The starting design is a 75-residue minibinder that pairs two of its strands with strands of a Marinobacter RES domain-containing protein and lays a helix against it.

Target: MRIRSYAQNGVFVPSLAFLDRNFEPVRLVTDLVTPYEPETWSRRGFLEAWVPVFPGQGERWVVLYTRSSDLAGQTVIEAGAGKKPKVIPHVTKGEVGLKMVEQD

Starting binder: GLPLPEVRVTPDGEIIATLEAPKKPLSLDEIIAKARRLAKEKGIRRLAKGNLNVVWVDENGNLSIFPLKAESEQQ

Predicted structure:
Amino acid sequence: MRIRSYAQNGVFVPSLAFLDRNFEPVRLVTDLVTPYEPETWSRRGFLEAWVPVFPGQGERWVVLYTRSSDLAGQTVIEAGAGKKPKVIPHVTKGEVGLKMVEQD
Amino acid sequence: GLPLPEVRVTPDGEIIATLEAPKKPLSLDEIIAKARRLAKEKGIRRLAKGNLNVVWVDENGNLSIFPLKAESEQQ
Repeated sequence: MRIRSYAQNGVFVPSLAFLDRNFEPVRLVTDLVTPYEPETWSRRGFLEAWVPVFPGQGERWVVLYTRSSDLAGQTVIEAGAGKKPKVIPHVTKGEVGLKMVEQD
Repeated sequence: GLPLPEVRVTPDGEIIATLEAPKKPLSLDEIIAKARRLAKEKGIRRLAKGNLNVVWVDENGNLSIFPLKAESEQQ
């Protein structure tokens, strides 16, 4: 599964909890390292992460949320060698894109 | 129209949802309890094999559910 969190005046940091058919947690995905793709003239910047999903192992639900500890933080984006890192504040609002992608 | 959610699907199959967490974020246990309650109220059945339901909390503390189709499900 590909996850993108689109930046506006900050970024929504996603955390995931995978639940079985009985809503029992089976896997937590937090503290994702998400490369930031900078905005261009034609599109917003975003955080992007790839998270494997295991529906054949009983995963039926994915809770998408942001942790309070993440809201107290910020995203530091590597700008390459010799450049200052970019800092993007964490916010409570954002657009999040989800896409199921076949594994290659 | 049931969910006036700010959810849209792009031509390449990306599902984009506008999310806003509450000012006082819920614990994961609270979110799970709300999800179980919502599934009971809506009578949501288990998705077809290979599908996931996405659950998130909006700015009002309400849960939204959107099925995320696996590519193996085919059109």

Binder strand 2 runs along target G94 to L98, strand 3 follows target R60 to L64, and the helix covers target F23. All structures and outcomes here are computed, not measured. Below, target residues are always labelled as such, and the parent is the best design so far.

## G50A+W56E

G50, in a loop, grazes target P55 and R60, while W56 on strand 3 rests on target L64. Predicted binding is reduced. The binder shifts, A50 makes no steady contact, and E56 meets target W61 instead. A charge may suit the greasy L64 site poorly, though the swaps aren't separated.

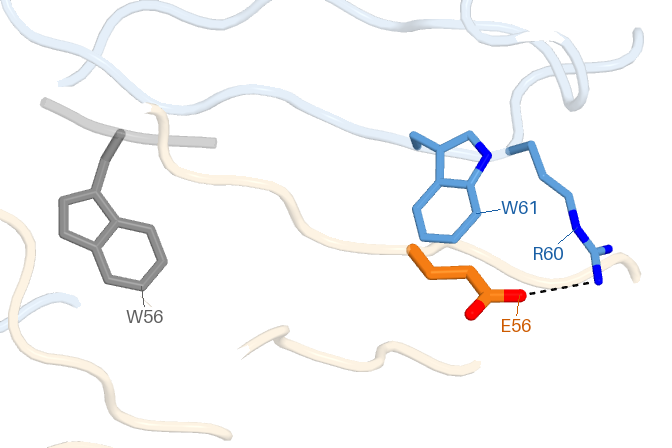
W56E near target R60 and W61, with the old binder overlaid on the new pose (old side chain gray, new orange, target blue). Dashes in these pictures mark polar contacts in a single prediction; the description keeps to bonds found in a majority of the models.

## L52E+N53E+E71W

On strand 3, L52 contacts target V53, E59 and R60, and N53 pairs with the backbone of target R60 and V62. Loop residue E71 has no steady partner. The result is a predicted loss. The pose moves and both new glutamates disengage, while W71 makes a backbone bond to target T66. Disrupted strand pairing is the likely cost.

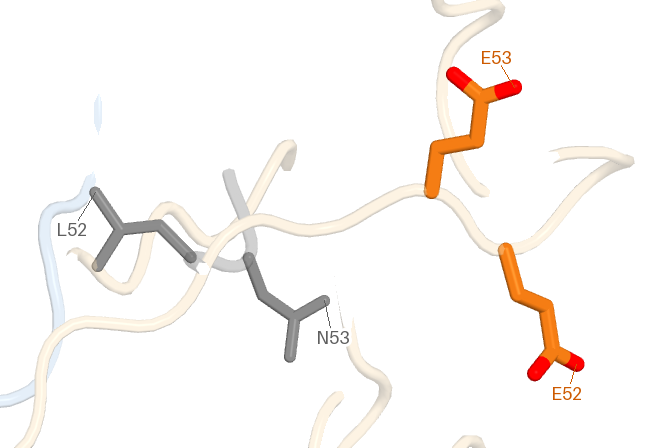
L52E+N53E, with the old binder overlaid on the new pose.

## P25A

P25 sits in a loop against target S68. Predicted binding is unchanged. Alanine gives up that contact, which apparently matters little.

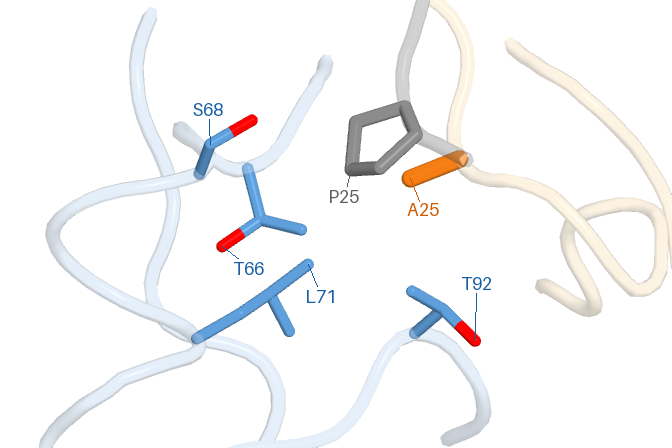
P25A beside target T66, S68, L71 and T92.

## L19A

L19 on strand 2 nestles against target F12, L64 and V96. Predicted binding is improved, and this becomes the parent. A19 keeps target F12 and V96 and its backbone bond to target G94, while T18 and A21 gain packing against target K93 and T92, respectively. The smaller side chain probably lets the strand settle closer.

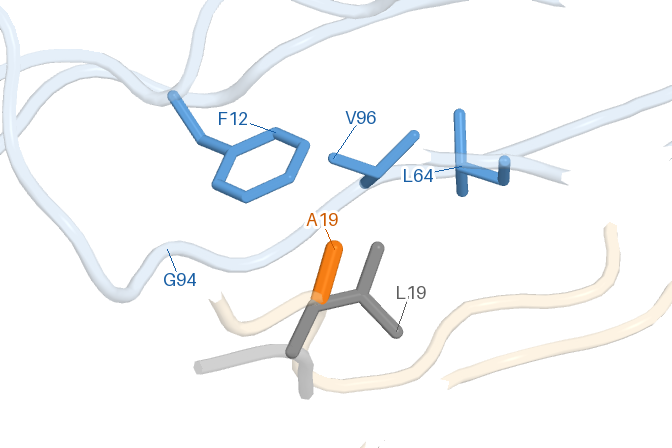
L19A among target F12, L64, G94 and V96.

## L47P

Loop residue L47 makes no lasting contact. The swap leaves predicted binding unchanged. Proline reaches target R60, and R46 approaches target R21, where repulsion between like charges may offset the added packing.

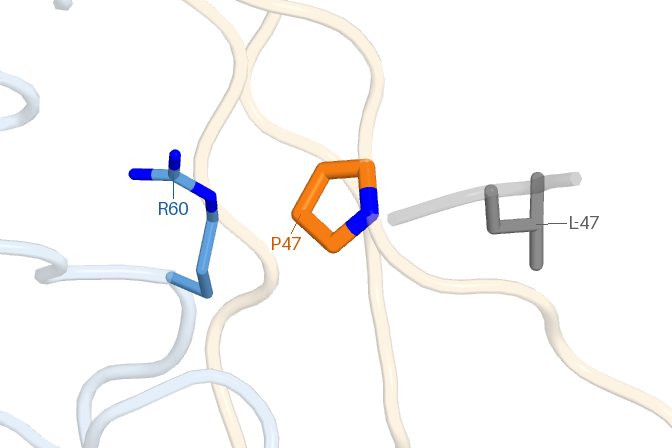
L47P near target R60, with the old binder overlaid on the new pose.

## L52Q+N53L

L52 now lies against target V53, R60, W61 and V62, and N53 leans on target W61 while pairing the strands. A large predicted loss follows. L53 keeps asparagine's contacts, but Q52 retains only target R60 and adds a hydrogen bond to target E59's backbone. Lost hydrophobic packing at 52 is plausible, although either swap could contribute.

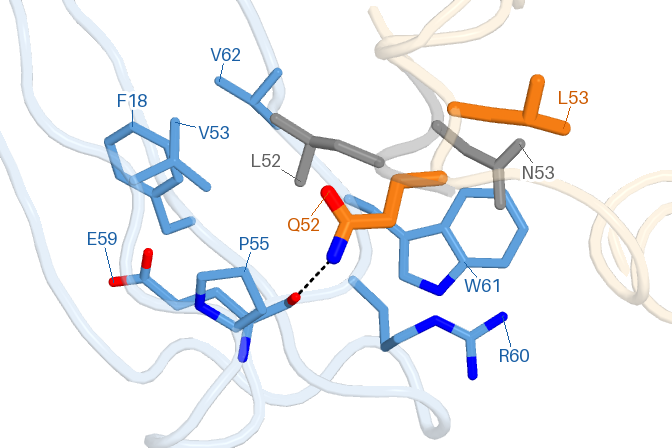
L52Q+N53L near target V53, E59, R60, W61 and V62.

## E20Q+A21V

At the end of strand 2, E20 touches target K93 and A21 pairs with target T92's backbone. Predicted binding holds level. Both contacts survive, suggesting that neither needs the original side chain.

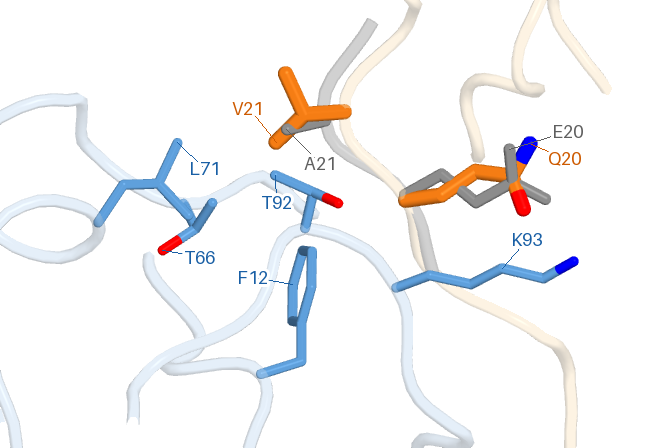
E20Q+A21V near target F12, T92 and K93.

## V57I+I65F

V57 on strand 3 skims target L64, and I65 on strand 4 contacts target W61. There is no clear predicted change. I57 remains peripheral and F65 meets the same tryptophan, so the extra bulk seems to add little.

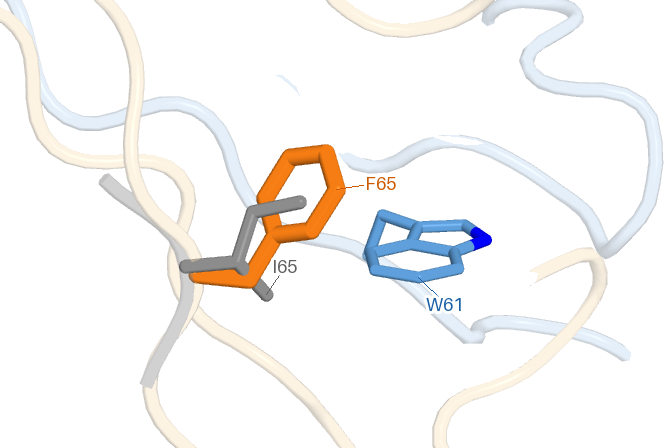
I65F beside target W61.

## I15T+W56V+E71V

I15 on strand 2 pairs with target L98's backbone, W56 covers target L64, V96 and L98, and E71 is unengaged. This variant brings a predicted gain and is carried forward. T15 keeps the pairing and V56 keeps target L64. V71 packs against target K99 and V101 and forms backbone bonds with target M100 and E102. Valine favors extended conformations, so this added pairing is an attractive explanation, but no swap is isolated.

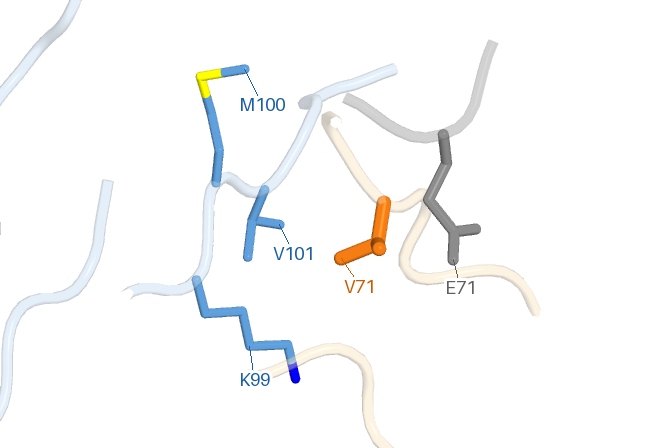
E71V near target K99, M100 and V101, with the old binder overlaid on the new pose.

## L2P+N53D

L2, near the N terminus, has no steady partner, while N53 contacts target R60, W61 and V62. Predicted binding is improved, and both swaps join the parent. P2 stays unengaged. D53 preserves the backbone bonds and adds a salt bridge to target R60, while R45 and R46 gain contacts across target R21, N22 and R60. Charge pairing is the likelier cause, though P2 is never tested alone.

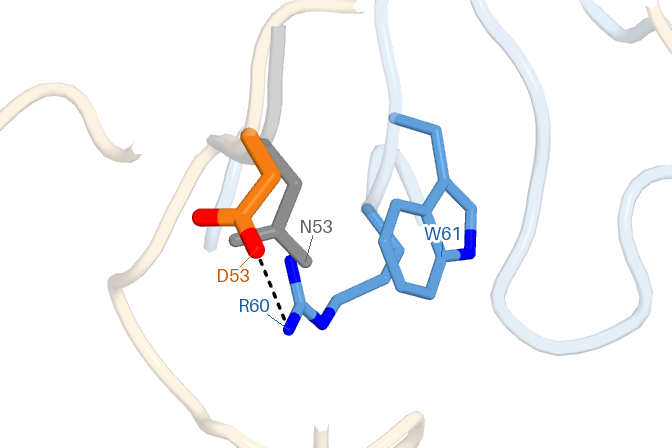
N53D beside target R60 and W61.

## R8I

R8 on strand 1 forms a salt bridge with target E95 but also sits near target R44. Predicted binding is unchanged. Isoleucine engages neither, so losing an attraction and a repulsion may roughly cancel.

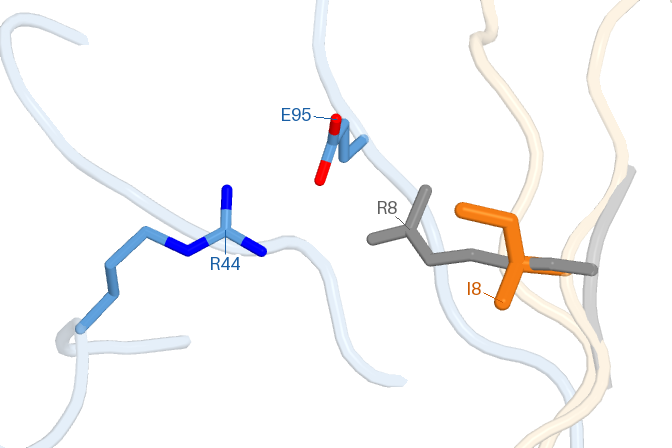
R8I near target R44 and E95.

## R45D+V55M+V56W

Loop residue R45 bonds through its backbone to target R60, V55 pairs with target V62 and L64, and V56 touches target L64. Predicted binding is sharply reduced. D45 loses its bond, M55 adds target W61, and W56 stays on target L64. Helix residues L28 and I32 lose target V63 and F23, respectively, so a bulkier strand 3 may displace the helix, though D45 could also matter.

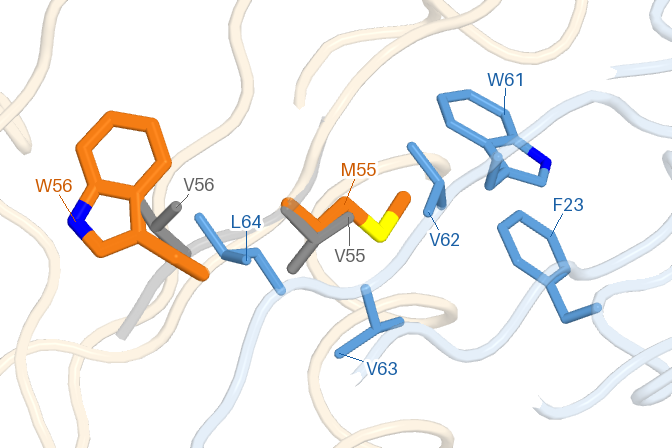
V55M+V56W near target F23 and W61 through L64.

## E14D+R36L+L68E

E14 on strand 2 makes a salt bridge to target R2 and a hydrogen bond to target Y6. Helix residue R36 engages target N22, F23 and E24, and L68 on strand 4 touches target L98. The predicted loss is large. The binder cannot be placed reliably, so contacts offer no explanation.

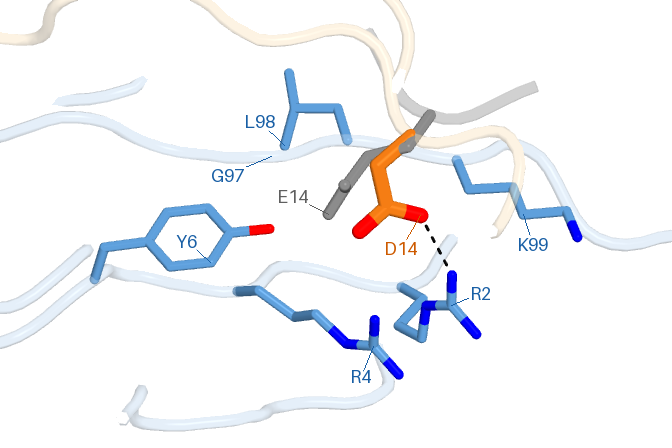
E14D near target R2, R4 and Y6.

## E20D+L68F

E20 rests on target K93, and L68 on target L98. Predicted binding is greatly reduced. D20 keeps its contact and F68 adds target M1, K99 and M100, but R45 and R46 let go of target R21, N22 and R60. The local contacts don't explain the loss; the larger ring may disturb the fit elsewhere.

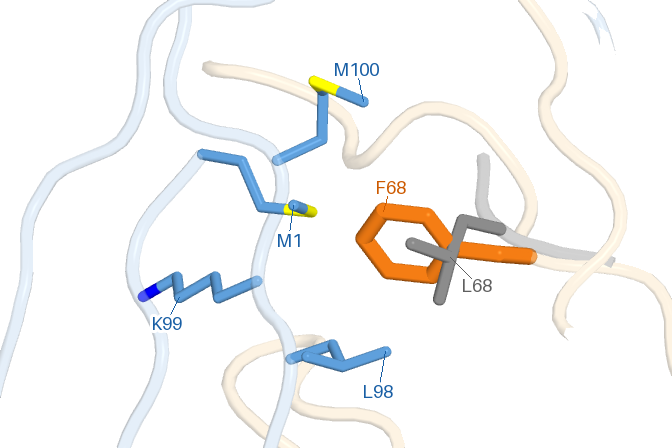
L68F among target M1, L98, K99 and M100.

## E14L+L47F

E14 holds target R2 and Y6, and L47 now touches target R21. This variant shows a predicted loss. L14 contacts only target G97 and L98, while F47 adds target R60 and R45 loses its bond there. Leucine cannot replace glutamate's polar bonds, a likely cost alongside the altered loop contacts.

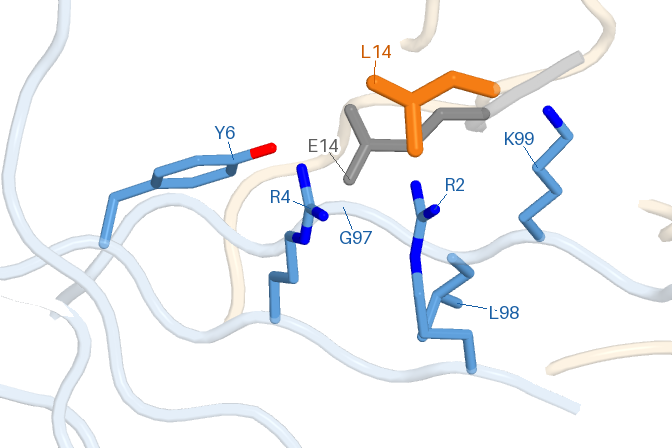
E14L near target R2, Y6, G97 and L98.

## R36M

R36 lies on target F23, bonds to target N22's backbone and forms a salt bridge with target E24. Predicted binding stays about the same. Methionine keeps only the contact with target F23, suggesting that the polar bonds are dispensable.

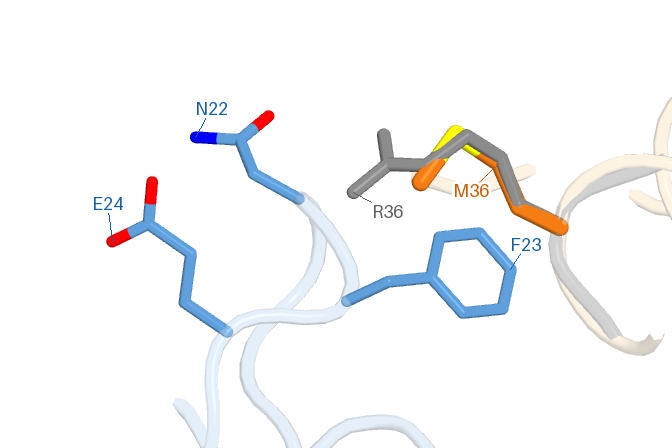
R36M beside target N22, F23 and E24.

## R36K+L52G+D53R

R36 spans target N22 to E24, L52 fills a patch including target V53, V62 and M100, and D53 balances target R60's charge. The outcome is a large predicted loss. K36 keeps only target F23, G52 gives up nearly all packing, and R53 retains the backbone bonds without the salt bridge. Since R36M is tolerated, the strand 3 swaps are the stronger suspects.

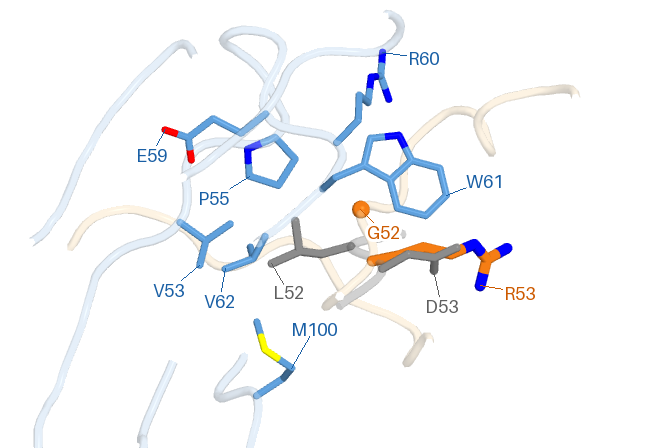
L52G+D53R near target V53, R60, W61, V62 and M100.

## V54L+V71G

V54 on strand 3 contacts target V62 and L98, and V71 lies along target K99 to E102. Predicted binding is reduced. L54 trades target V62 for target L64, and G71 only brushes target M100. Flexible glycine probably releases the tail, though L54 may share the blame.

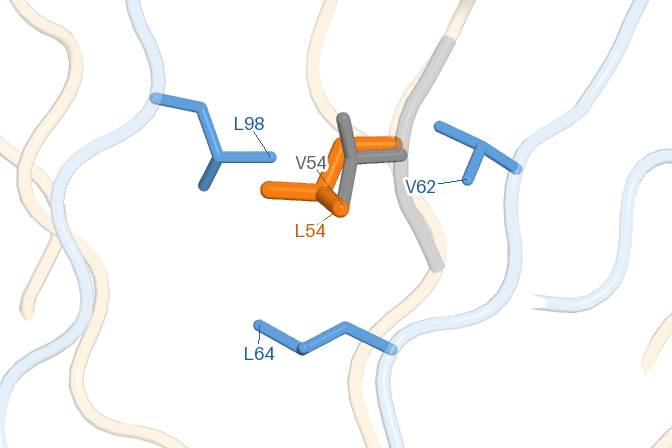
V54L among target V62, L64 and L98.

## The final design and what the target wants

The best design carries L2P+I15T+L19A+N53D+W56V+E71V. Its modelled interface is confident, and predicted binding is greatly improved over the start.

Final binder: GPPLPEVRVTPDGETIATAEAPKKPLSLDEIIAKARRLAKEKGIRRLAKGNLDVVVVDENGNLSIFPLKAVSEQQ

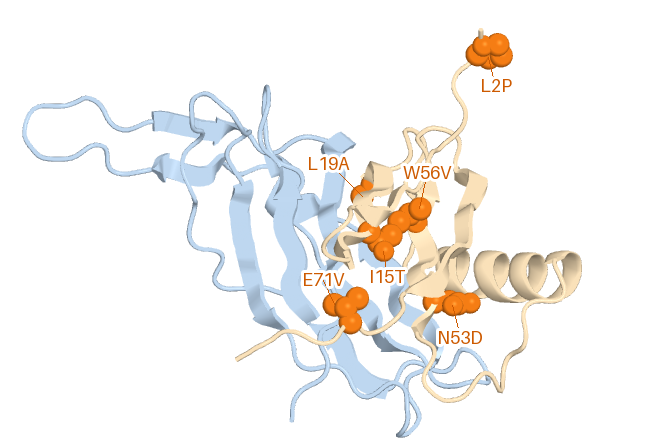
The final complex, with the target pale blue, the binder pale orange and side chains changed from the start as orange spheres.

The predictions favor backbone pairing along three stretches: binder 15 to 21 with target T92 to L98, binder 53 to 55 with target R60 to L64, and binder 71 with target M100 and E102. A helix adds hydrophobic cover around target F23.

Alanine over leucine at 19 is the only predicted gain isolated by a single swap. Combined swaps point to leucine at 52 for packing, aspartate at 53 facing target R60, compact valines at 54 to 56 and 71, glutamate at 14 for target R2 and Y6, and leucine at 68. Positions 8, 25 and 36 look more forgiving.

The predictions disfavor polar residues or glycine at 52, arginine at 53, added bulk at 54 to 56, a charge or ring at 68, and glycine at 71, although each was seen only alongside other swaps. Extra local contacts appear to be a poor trade when they loosen the helix or the loop beside target R60.